The starting design was an antibody Fv modelled against a PqqD family protein from Enterobacterales.

Target sequence: MNEKFFFISEDVKWKEVNESIIIDPDYALNSTAAFVFKRITDGLSNLQIADALSMEFDADISVITADLEDLLQDMQEEKIIKEATQRN

Starting design: VH: QVQLVQSGAEVKKPGASVKVSCKGSGYHFFFNSNHWVRQAPGQRLEWIGEIEPISGKTYYNQKFKGRVTLTVDISASTAYMELSSLRSEDTAVYYCARDLSKFIERYLQLVWGQGTLVTVSS VL: DVVMTQSPLSLPVTPGEPASISCRSSQSLLDIFGDNALNWYLQKPGQSPQLLIYGASNRASGVPDRFSGSGSGTDFTLKISRVEAEDVGVYYCMQYVELPFTFGQGTKVEIK

Predicted starting complex, target first:
């Protein structure tokens, strides 16, 4: 998995409620996706997020990496996040 | 897509325990809750509980709390339900089900395994 | 617990005719998004349940358009515009507005 950085799309409105992330108007992220989303707002790369997930949960990094790649792709397709370019 | 394959039928005596496995296929195992539901002969479907795989957080129907334990083996993509202190009224088909709602908790969309018959008899 | 009540419990139908199944809840199923947390499942003979309708009115992927769901709050309806032989089985409504999730008694649809 190549290191990539993401940011929250400018037109996404969101708030945190009790560790949950609510994206206006249509979405509540589940707890695991909210964990990932918060790390994106903190500026962590996909590799750093995978490490954070592995440390927080006793799980094989290779399995986490595959599911994280799928989650990040899904969040991009839903236009919640964008991959940072080298200029950003 | 997501497929759920459960362990085979079990015959148990009262007072024993049973552990049913549910192996999923798909890359979204960590981010989709696994649910368990049972159906006794001639009875309605009954929700037992759910587990969030990566966090390990569980929610149980109060009816089963104390007798049921839900676990996951993330590396094996397998969820487990263990029911202890079995009684004859626990005879049922036990289903695992996976929430297809990926990372969004707006709608619950369950896909079900084939079911596991657990028979409790003396 | 939220009590789910289906009517009728047995529904013999003639192929090609419409069918309608009612589901009533003991409390409102409206969630924080203003959506109705109500699903319909079909359990065909010898099979596990399969999702037909989610959120009261949305057809699941691959479900024929002869199936439709409607209703809000506490009263919900599943309609089959023209019943086919493959539609036989037991239909269940399920609420997911609060834990524990609960199901109706089931409506057995069979061909006359």

Numbering is sequential along each chain. Binder residues are marked VH or VL, and unmarked residues are the target's.

In CDR-H1, VH Phe30 and VH Phe31 lay against the helix carrying Asp67, while CDR-H2 met Ser31, Thr32 and Phe57. CDR-H3 set VH Phe103 in a largely hydrophobic patch around Leu71 and followed the strand from Asp26 to Ala28, which VL Phe33 also touched. All structures and binding outcomes here were estimated by computation, and none was measured.

## Variant 1

The substitutions were VH H28S/F103H. VH His28 had touched Asp70, and VH Phe103 had nestled among Leu29, Ala33, Leu71, Met75 and Ile80. Incorporating them was predicted to reduce affinity, so the starting design remained the template, the best design so far. The complex could not be modelled reliably. A polar ring may suit that greasy patch poorly, but neither substitution was tested alone.

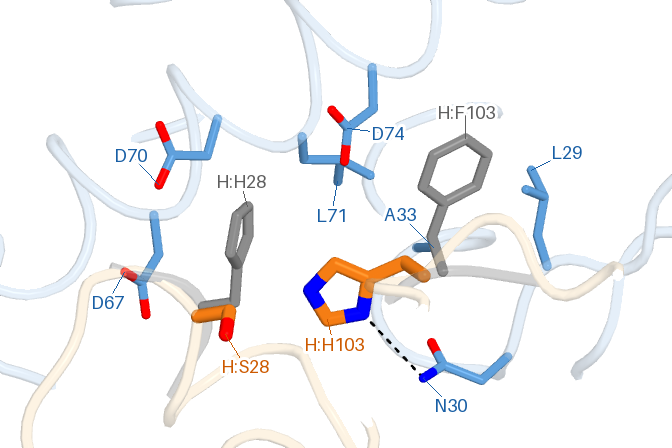
VH H28S/F103H near Leu29, Asp70 and Leu71, with old side chains gray, new ones orange and target residues blue. The close-ups each come from a single predicted structure, whose polar contacts are dashed; some don't hold up in repeat predictions, and the text doesn't count them.

## Variant 2

VH F30R/E52H replaced a ring resting on Val63 and Asp67 and a glutamate hydrogen-bonded to Ser31. Introducing the pair lowered predicted affinity. No dependable structure emerged, so the contacts could not explain why.

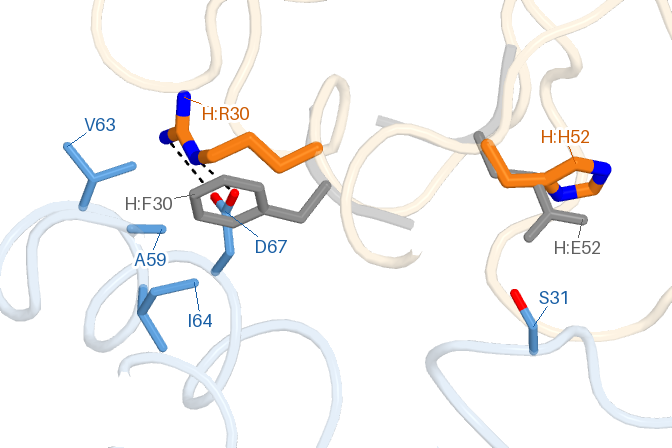
VH F30R/E52H with Ser31, Val63 and Asp67.

## Variant 3

VH F30L changed the same ring, and VL D35N a residue without lasting target contact. With this variant, binding was expected to increase greatly, and it became the template. VH Leu30 kept the backbone hydrogen bond to Asp67 and added one to Thr32, although VH Arg106 lost its salt bridge to Asp26. Leucine may have let the loop settle closer, and removing a negative charge may have suited this acidic target.

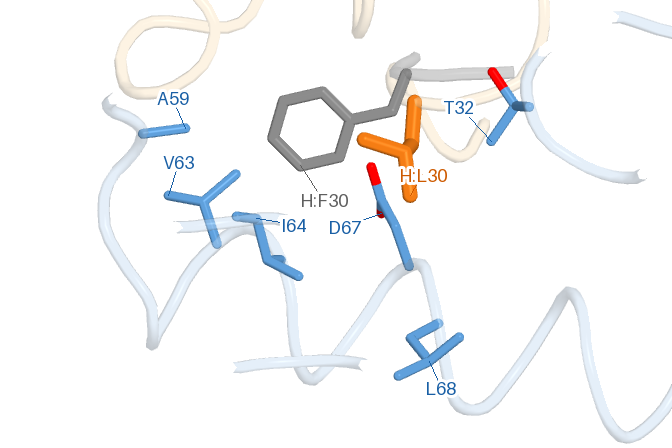
VH F30L with Thr32, Val63 and Asp67.

## Variant 4

VH H28A came with VL F33D. The histidine had hydrogen-bonded to Asp67, and the phenylalanine had covered Ile22, Pro25, Asp26 and Tyr27. The pair appeared to impair predicted binding severely. VH Ala28 still touched Asp67 without the hydrogen bond, while VL Asp33 only grazed Asp26. Exchanging a broad ring for a carboxylate beside another acid was probably costly.

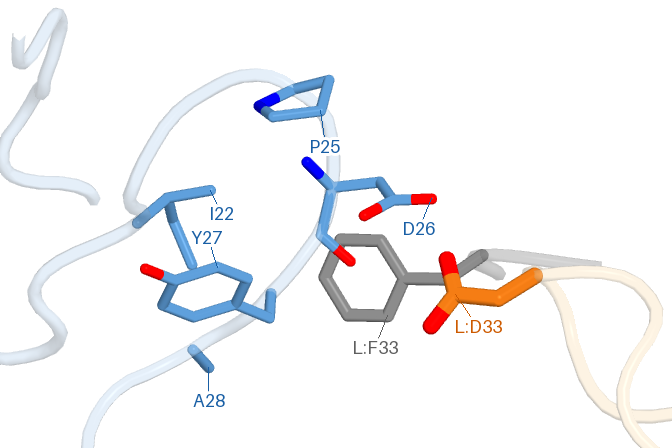
VL F33D with Ile22, Pro25, Asp26 and Tyr27.

## Variant 5

In VH I54L/L100E/S101N, only the old isoleucine had made steady contacts, with Thr32, Leu53 and Phe57. Incorporating all three was predicted to leave affinity about the same, and the template was kept. VH Leu54 touched only Phe57, and the other two stayed off the target. Gains elsewhere, including the restored VH Arg106 salt bridge, may have offset the lost packing.

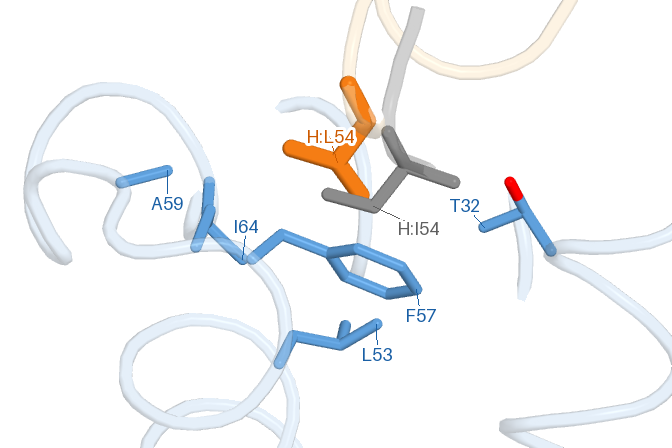
VH I54L with Thr32, Leu53 and Phe57.

## Variant 6

VH F103K/I104P and VL F33D altered the ring in the Leu71 patch, an isoleucine touching Tyr27, and the ring over Ile22. Introducing them sharply lowered predicted affinity and left the binder's placement uncertain. Putting charges where two aromatic rings had packed was a plausible cause, though the proline's share could not be separated.

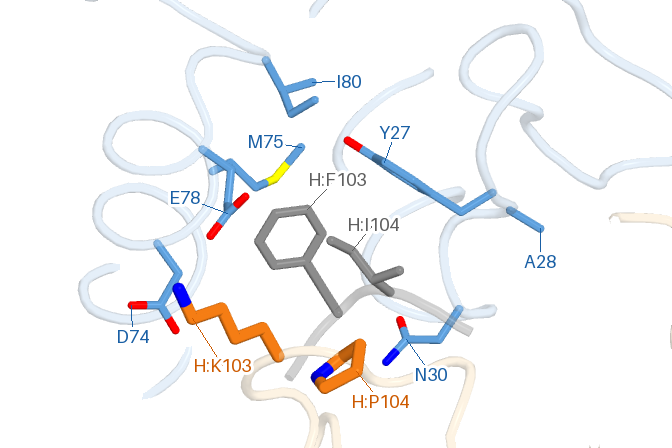
VH F103K/I104P laid onto the template's pose, with Tyr27, Met75 and Ile80.

## Variant 7

Next came VH E105H/R106M. VH Glu105 had paired backbones with Ala28 and lain along Leu29 and Asn30, while VH Arg106 had brushed Asp26 and Tyr27. Once both were changed, binding was expected to decrease relative to the template. VH Met106 reached Ala28, but VH His105 lost the backbone pairing and VL Phe33 left Asp26 and Tyr27, suggesting a looser hold on the strand.

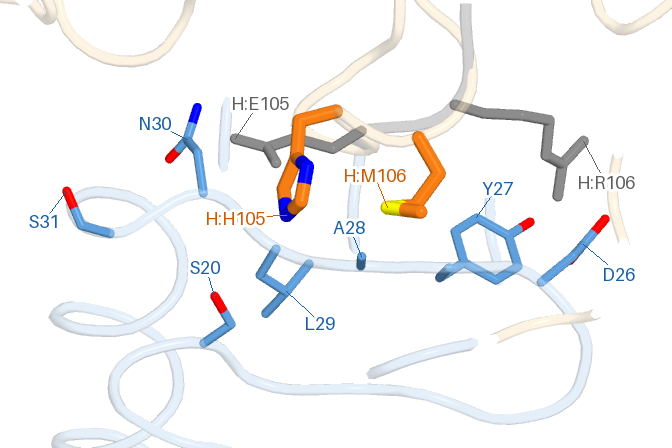
VH E105H/R106M with Asp26, Ala28 and Asn30.

## Variant 8

VH S55T/F103L changed a serine against Phe57 and the phenylalanine in the Leu71 patch, whose backbone had bonded to Asn30. The combination appeared to impair modelled binding. VH Thr55 stayed on Phe57, whereas VH Leu103 retained only Leu71. In this pose, the smaller side chain probably left the patch underfilled.

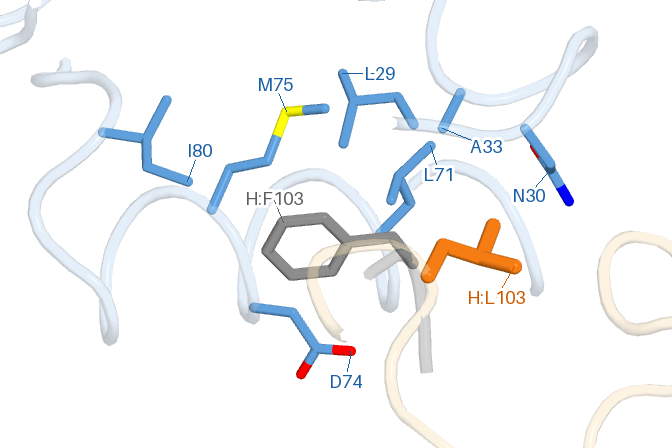
VH F103L with Leu29, Asn30, Leu71 and Met75.

## Variant 9

VH I54L/F103V/E105R revisited the residues facing Phe57, the Leu71 patch and Ala28, respectively. Incorporating them was predicted to boost affinity, and all three were carried forward. VH Leu54 met Thr32 and Phe57, VH Val103 only skimmed Leu71, and VH Arg105 preserved the Ala28 backbone pairing. The binder shifted, bringing VH Leu30 onto Val63, VH Phe31 onto Val36 and VH Ser33 into a hydrogen bond with Asn30. That reseating, with a charge better matched to the target, may have outweighed losing the ring.

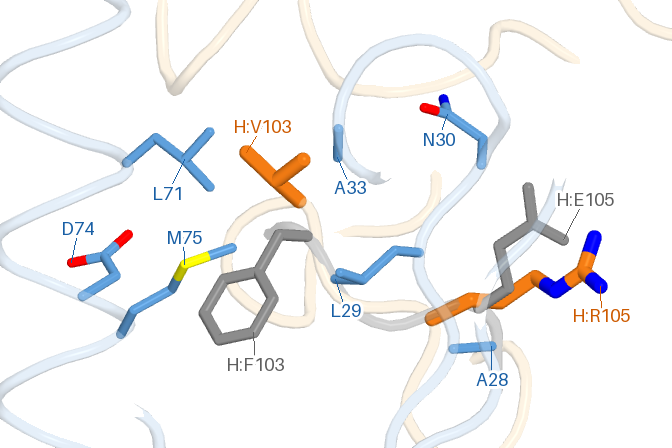
VH F103V/E105R with Ala28, Asn30 and Leu71.

## Variant 10

VH F29Y/Q109L replaced a phenylalanine whose backbone bonded to Asp67 and a glutamine without steady target contact. Introducing both raised predicted affinity, giving a new template. VH Tyr29 made the same bond and VH Leu109 stayed off the target, so the contacts did not explain the gain.

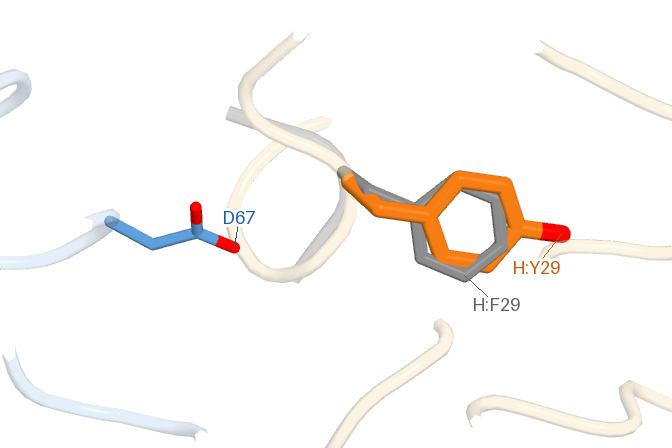
VH F29Y with Asp67.

## Variant 11

VH S55N was paired with VL N35D. The serine had touched Phe57, and VL Asn35 now hydrogen-bonded to Asp24 and the Pro25 backbone. For this variant, binding was expected to fall below the template's. VH Asn55 added hydrogen bonds to Ser31 and Thr32, but VL Asp35 lost the asparagine's bonds and sat close to Asp24. Replacing a hydrogen-bond donor with a repelling charge was the likely cost.

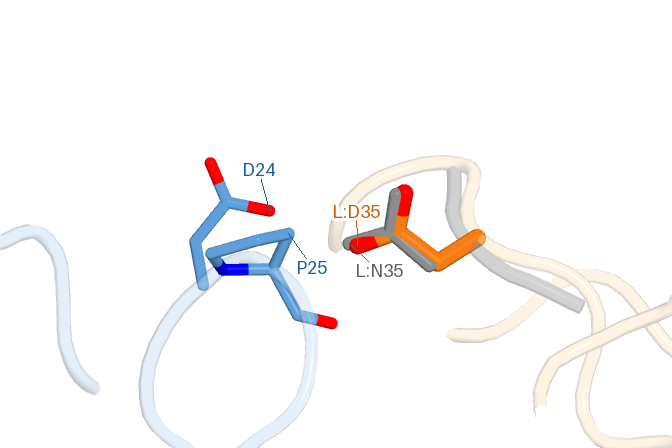
VL N35D with Asp24 and Pro25.

## Variant 12

VH Y29F and VL N35D reverted the tyrosine backbone-bonded to Asp67 and the asparagine holding Asp24 and Pro25. Together they appeared to impair predicted binding greatly. VH Phe29 kept its bond, but VL Asp35 disengaged, and VH Phe31 lost Ala33, Leu53 and Leu68. This again suggested that aspartate was unwelcome there, although losing the tyrosine may have contributed.

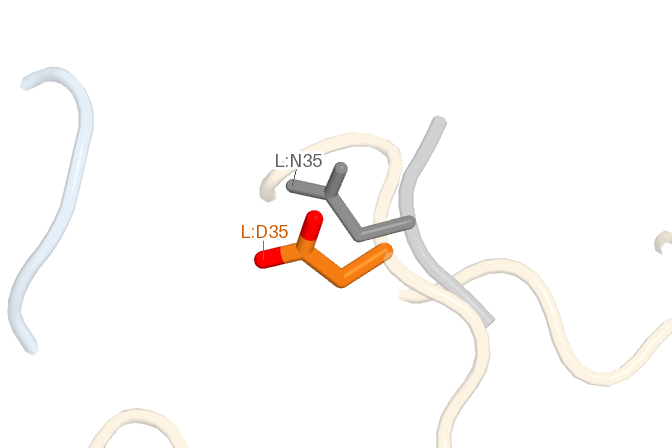
VL N35D, with the template laid onto the variant's pose and no target residue close enough to draw.

## Variant 13

VH E52H accompanied VL N58H. The glutamate had hydrogen-bonded to the side chains and backbones of Ser31 and Thr32, while the asparagine had scarcely reached Asp26. Incorporating the histidines was predicted to reduce affinity. VL His58 remained peripheral, and VH His52 held Ser31 but lost Thr32. A carboxylate can accept several hydrogen bonds at the start of a helix, which histidine probably could not match.

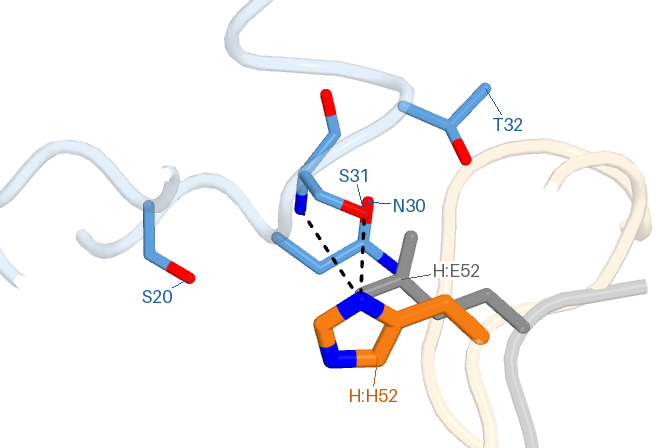
VH E52H with Asn30, Ser31 and Thr32.

## Variant 14

VH R105S and VL F33T shortened two large side chains. The arginine had stretched from Asp26 to Ala28, and the ring had contacted Lys13, Trp14 and Ile22 through Asp24. Introducing the substitutions lowered predicted affinity by a wide margin. Both new residues made only glancing contact, and VH Ser33 lost its Asn30 bond. Small polar groups probably could not cover the same surface.

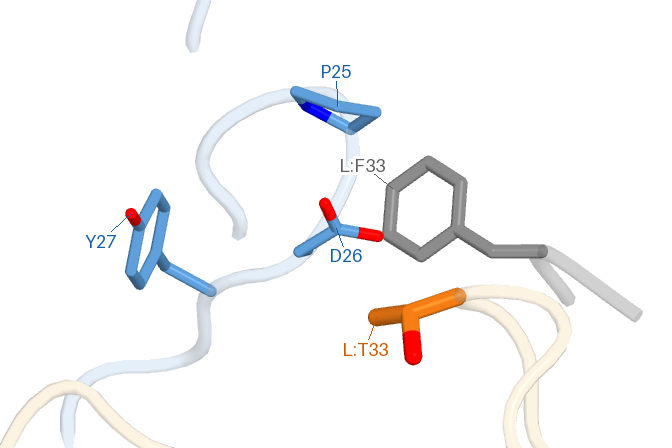
VL F33T near Pro25, Asp26 and Tyr27, with the template laid onto the variant's pose.

## Variant 15

VH H28S/I104P replaced a histidine on Asp70 and an isoleucine on Leu29. With both in place, binding was expected to increase, and the variant became the template. VH Ser28 hardly met Asp67, but VH Pro104 lay against Leu29 and Leu71. Both it and VH Arg106 formed backbone hydrogen bonds with Ala28, and VH Arg105 bonded to the Asp26 backbone. Proline may have stiffened CDR-H3 in a shape suited to the strand, offsetting backbone bonds lost in CDR-H1. Each substitution had earlier appeared in a poorer variant, alongside a polar or charged residue at VH 103.

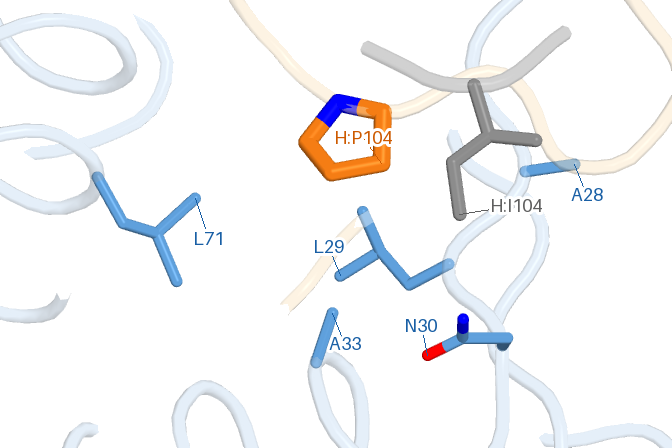
VH I104P with Ala28, Leu29 and Leu71.

## What the target favored

Variant 15 was the best overall, with a confidently modelled interface and far better predicted binding than the start. It carried VH H28S/F29Y/F30L/I54L/F103V/I104P/E105R/Q109L and VL D35N.

Final design: VH: QVQLVQSGAEVKKPGASVKVSCKGSGYSYLFNSNHWVRQAPGQRLEWIGEIEPLSGKTYYNQKFKGRVTLTVDISASTAYMELSSLRSEDTAVYYCARDLSKVPRRYLLLVWGQGTLVTVSS VL: DVVMTQSPLSLPVTPGEPASISCRSSQSLLDIFGNNALNWYLQKPGQSPQLLIYGASNRASGVPDRFSGSGSGTDFTLKISRVEAEDVGVYYCMQYVELPFTFGQGTKVEIK

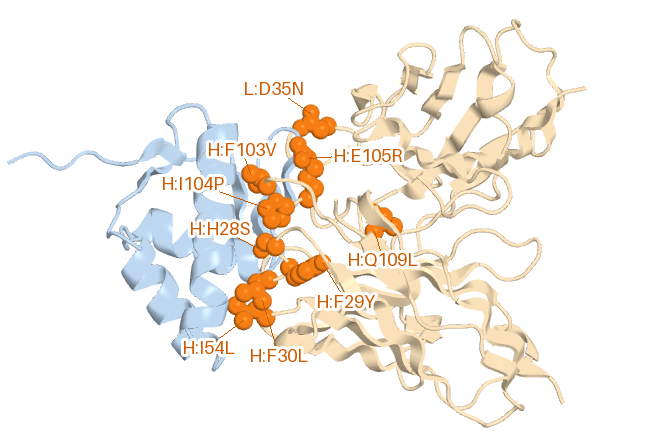
The final complex, with the target pale blue, the binder pale orange and side chains that differ from the start as orange spheres.

Because substitutions always came in groups, preferences at single positions remain inferences. On the helices, the predictions favored hydrophobic side chains: VH Leu30 on Val63, VH Phe31 among Val36, Leu53 and Leu68, and VH Leu54 on Phe57. VH Glu52 supplied a hydrogen-bond acceptor for Ser31 and Thr32. The patch around Leu71 and Met75 suited nonpolar residues, either VH Phe103 or, after the binder shifted, VH Val103 with VH Pro104.

Along the strands, the predictions favored CDR-H3 backbone pairing with Ala28, a long positive side chain at VH 105 beside Asp26, an aromatic ring at VL 33 over Ile22, and a neutral amide at VL 35 next to Asp24. They disfavored acids at those two VL positions, histidine at VH 52, polar or charged residues at VH 103, and small polar replacements at VH 105 and VL 33.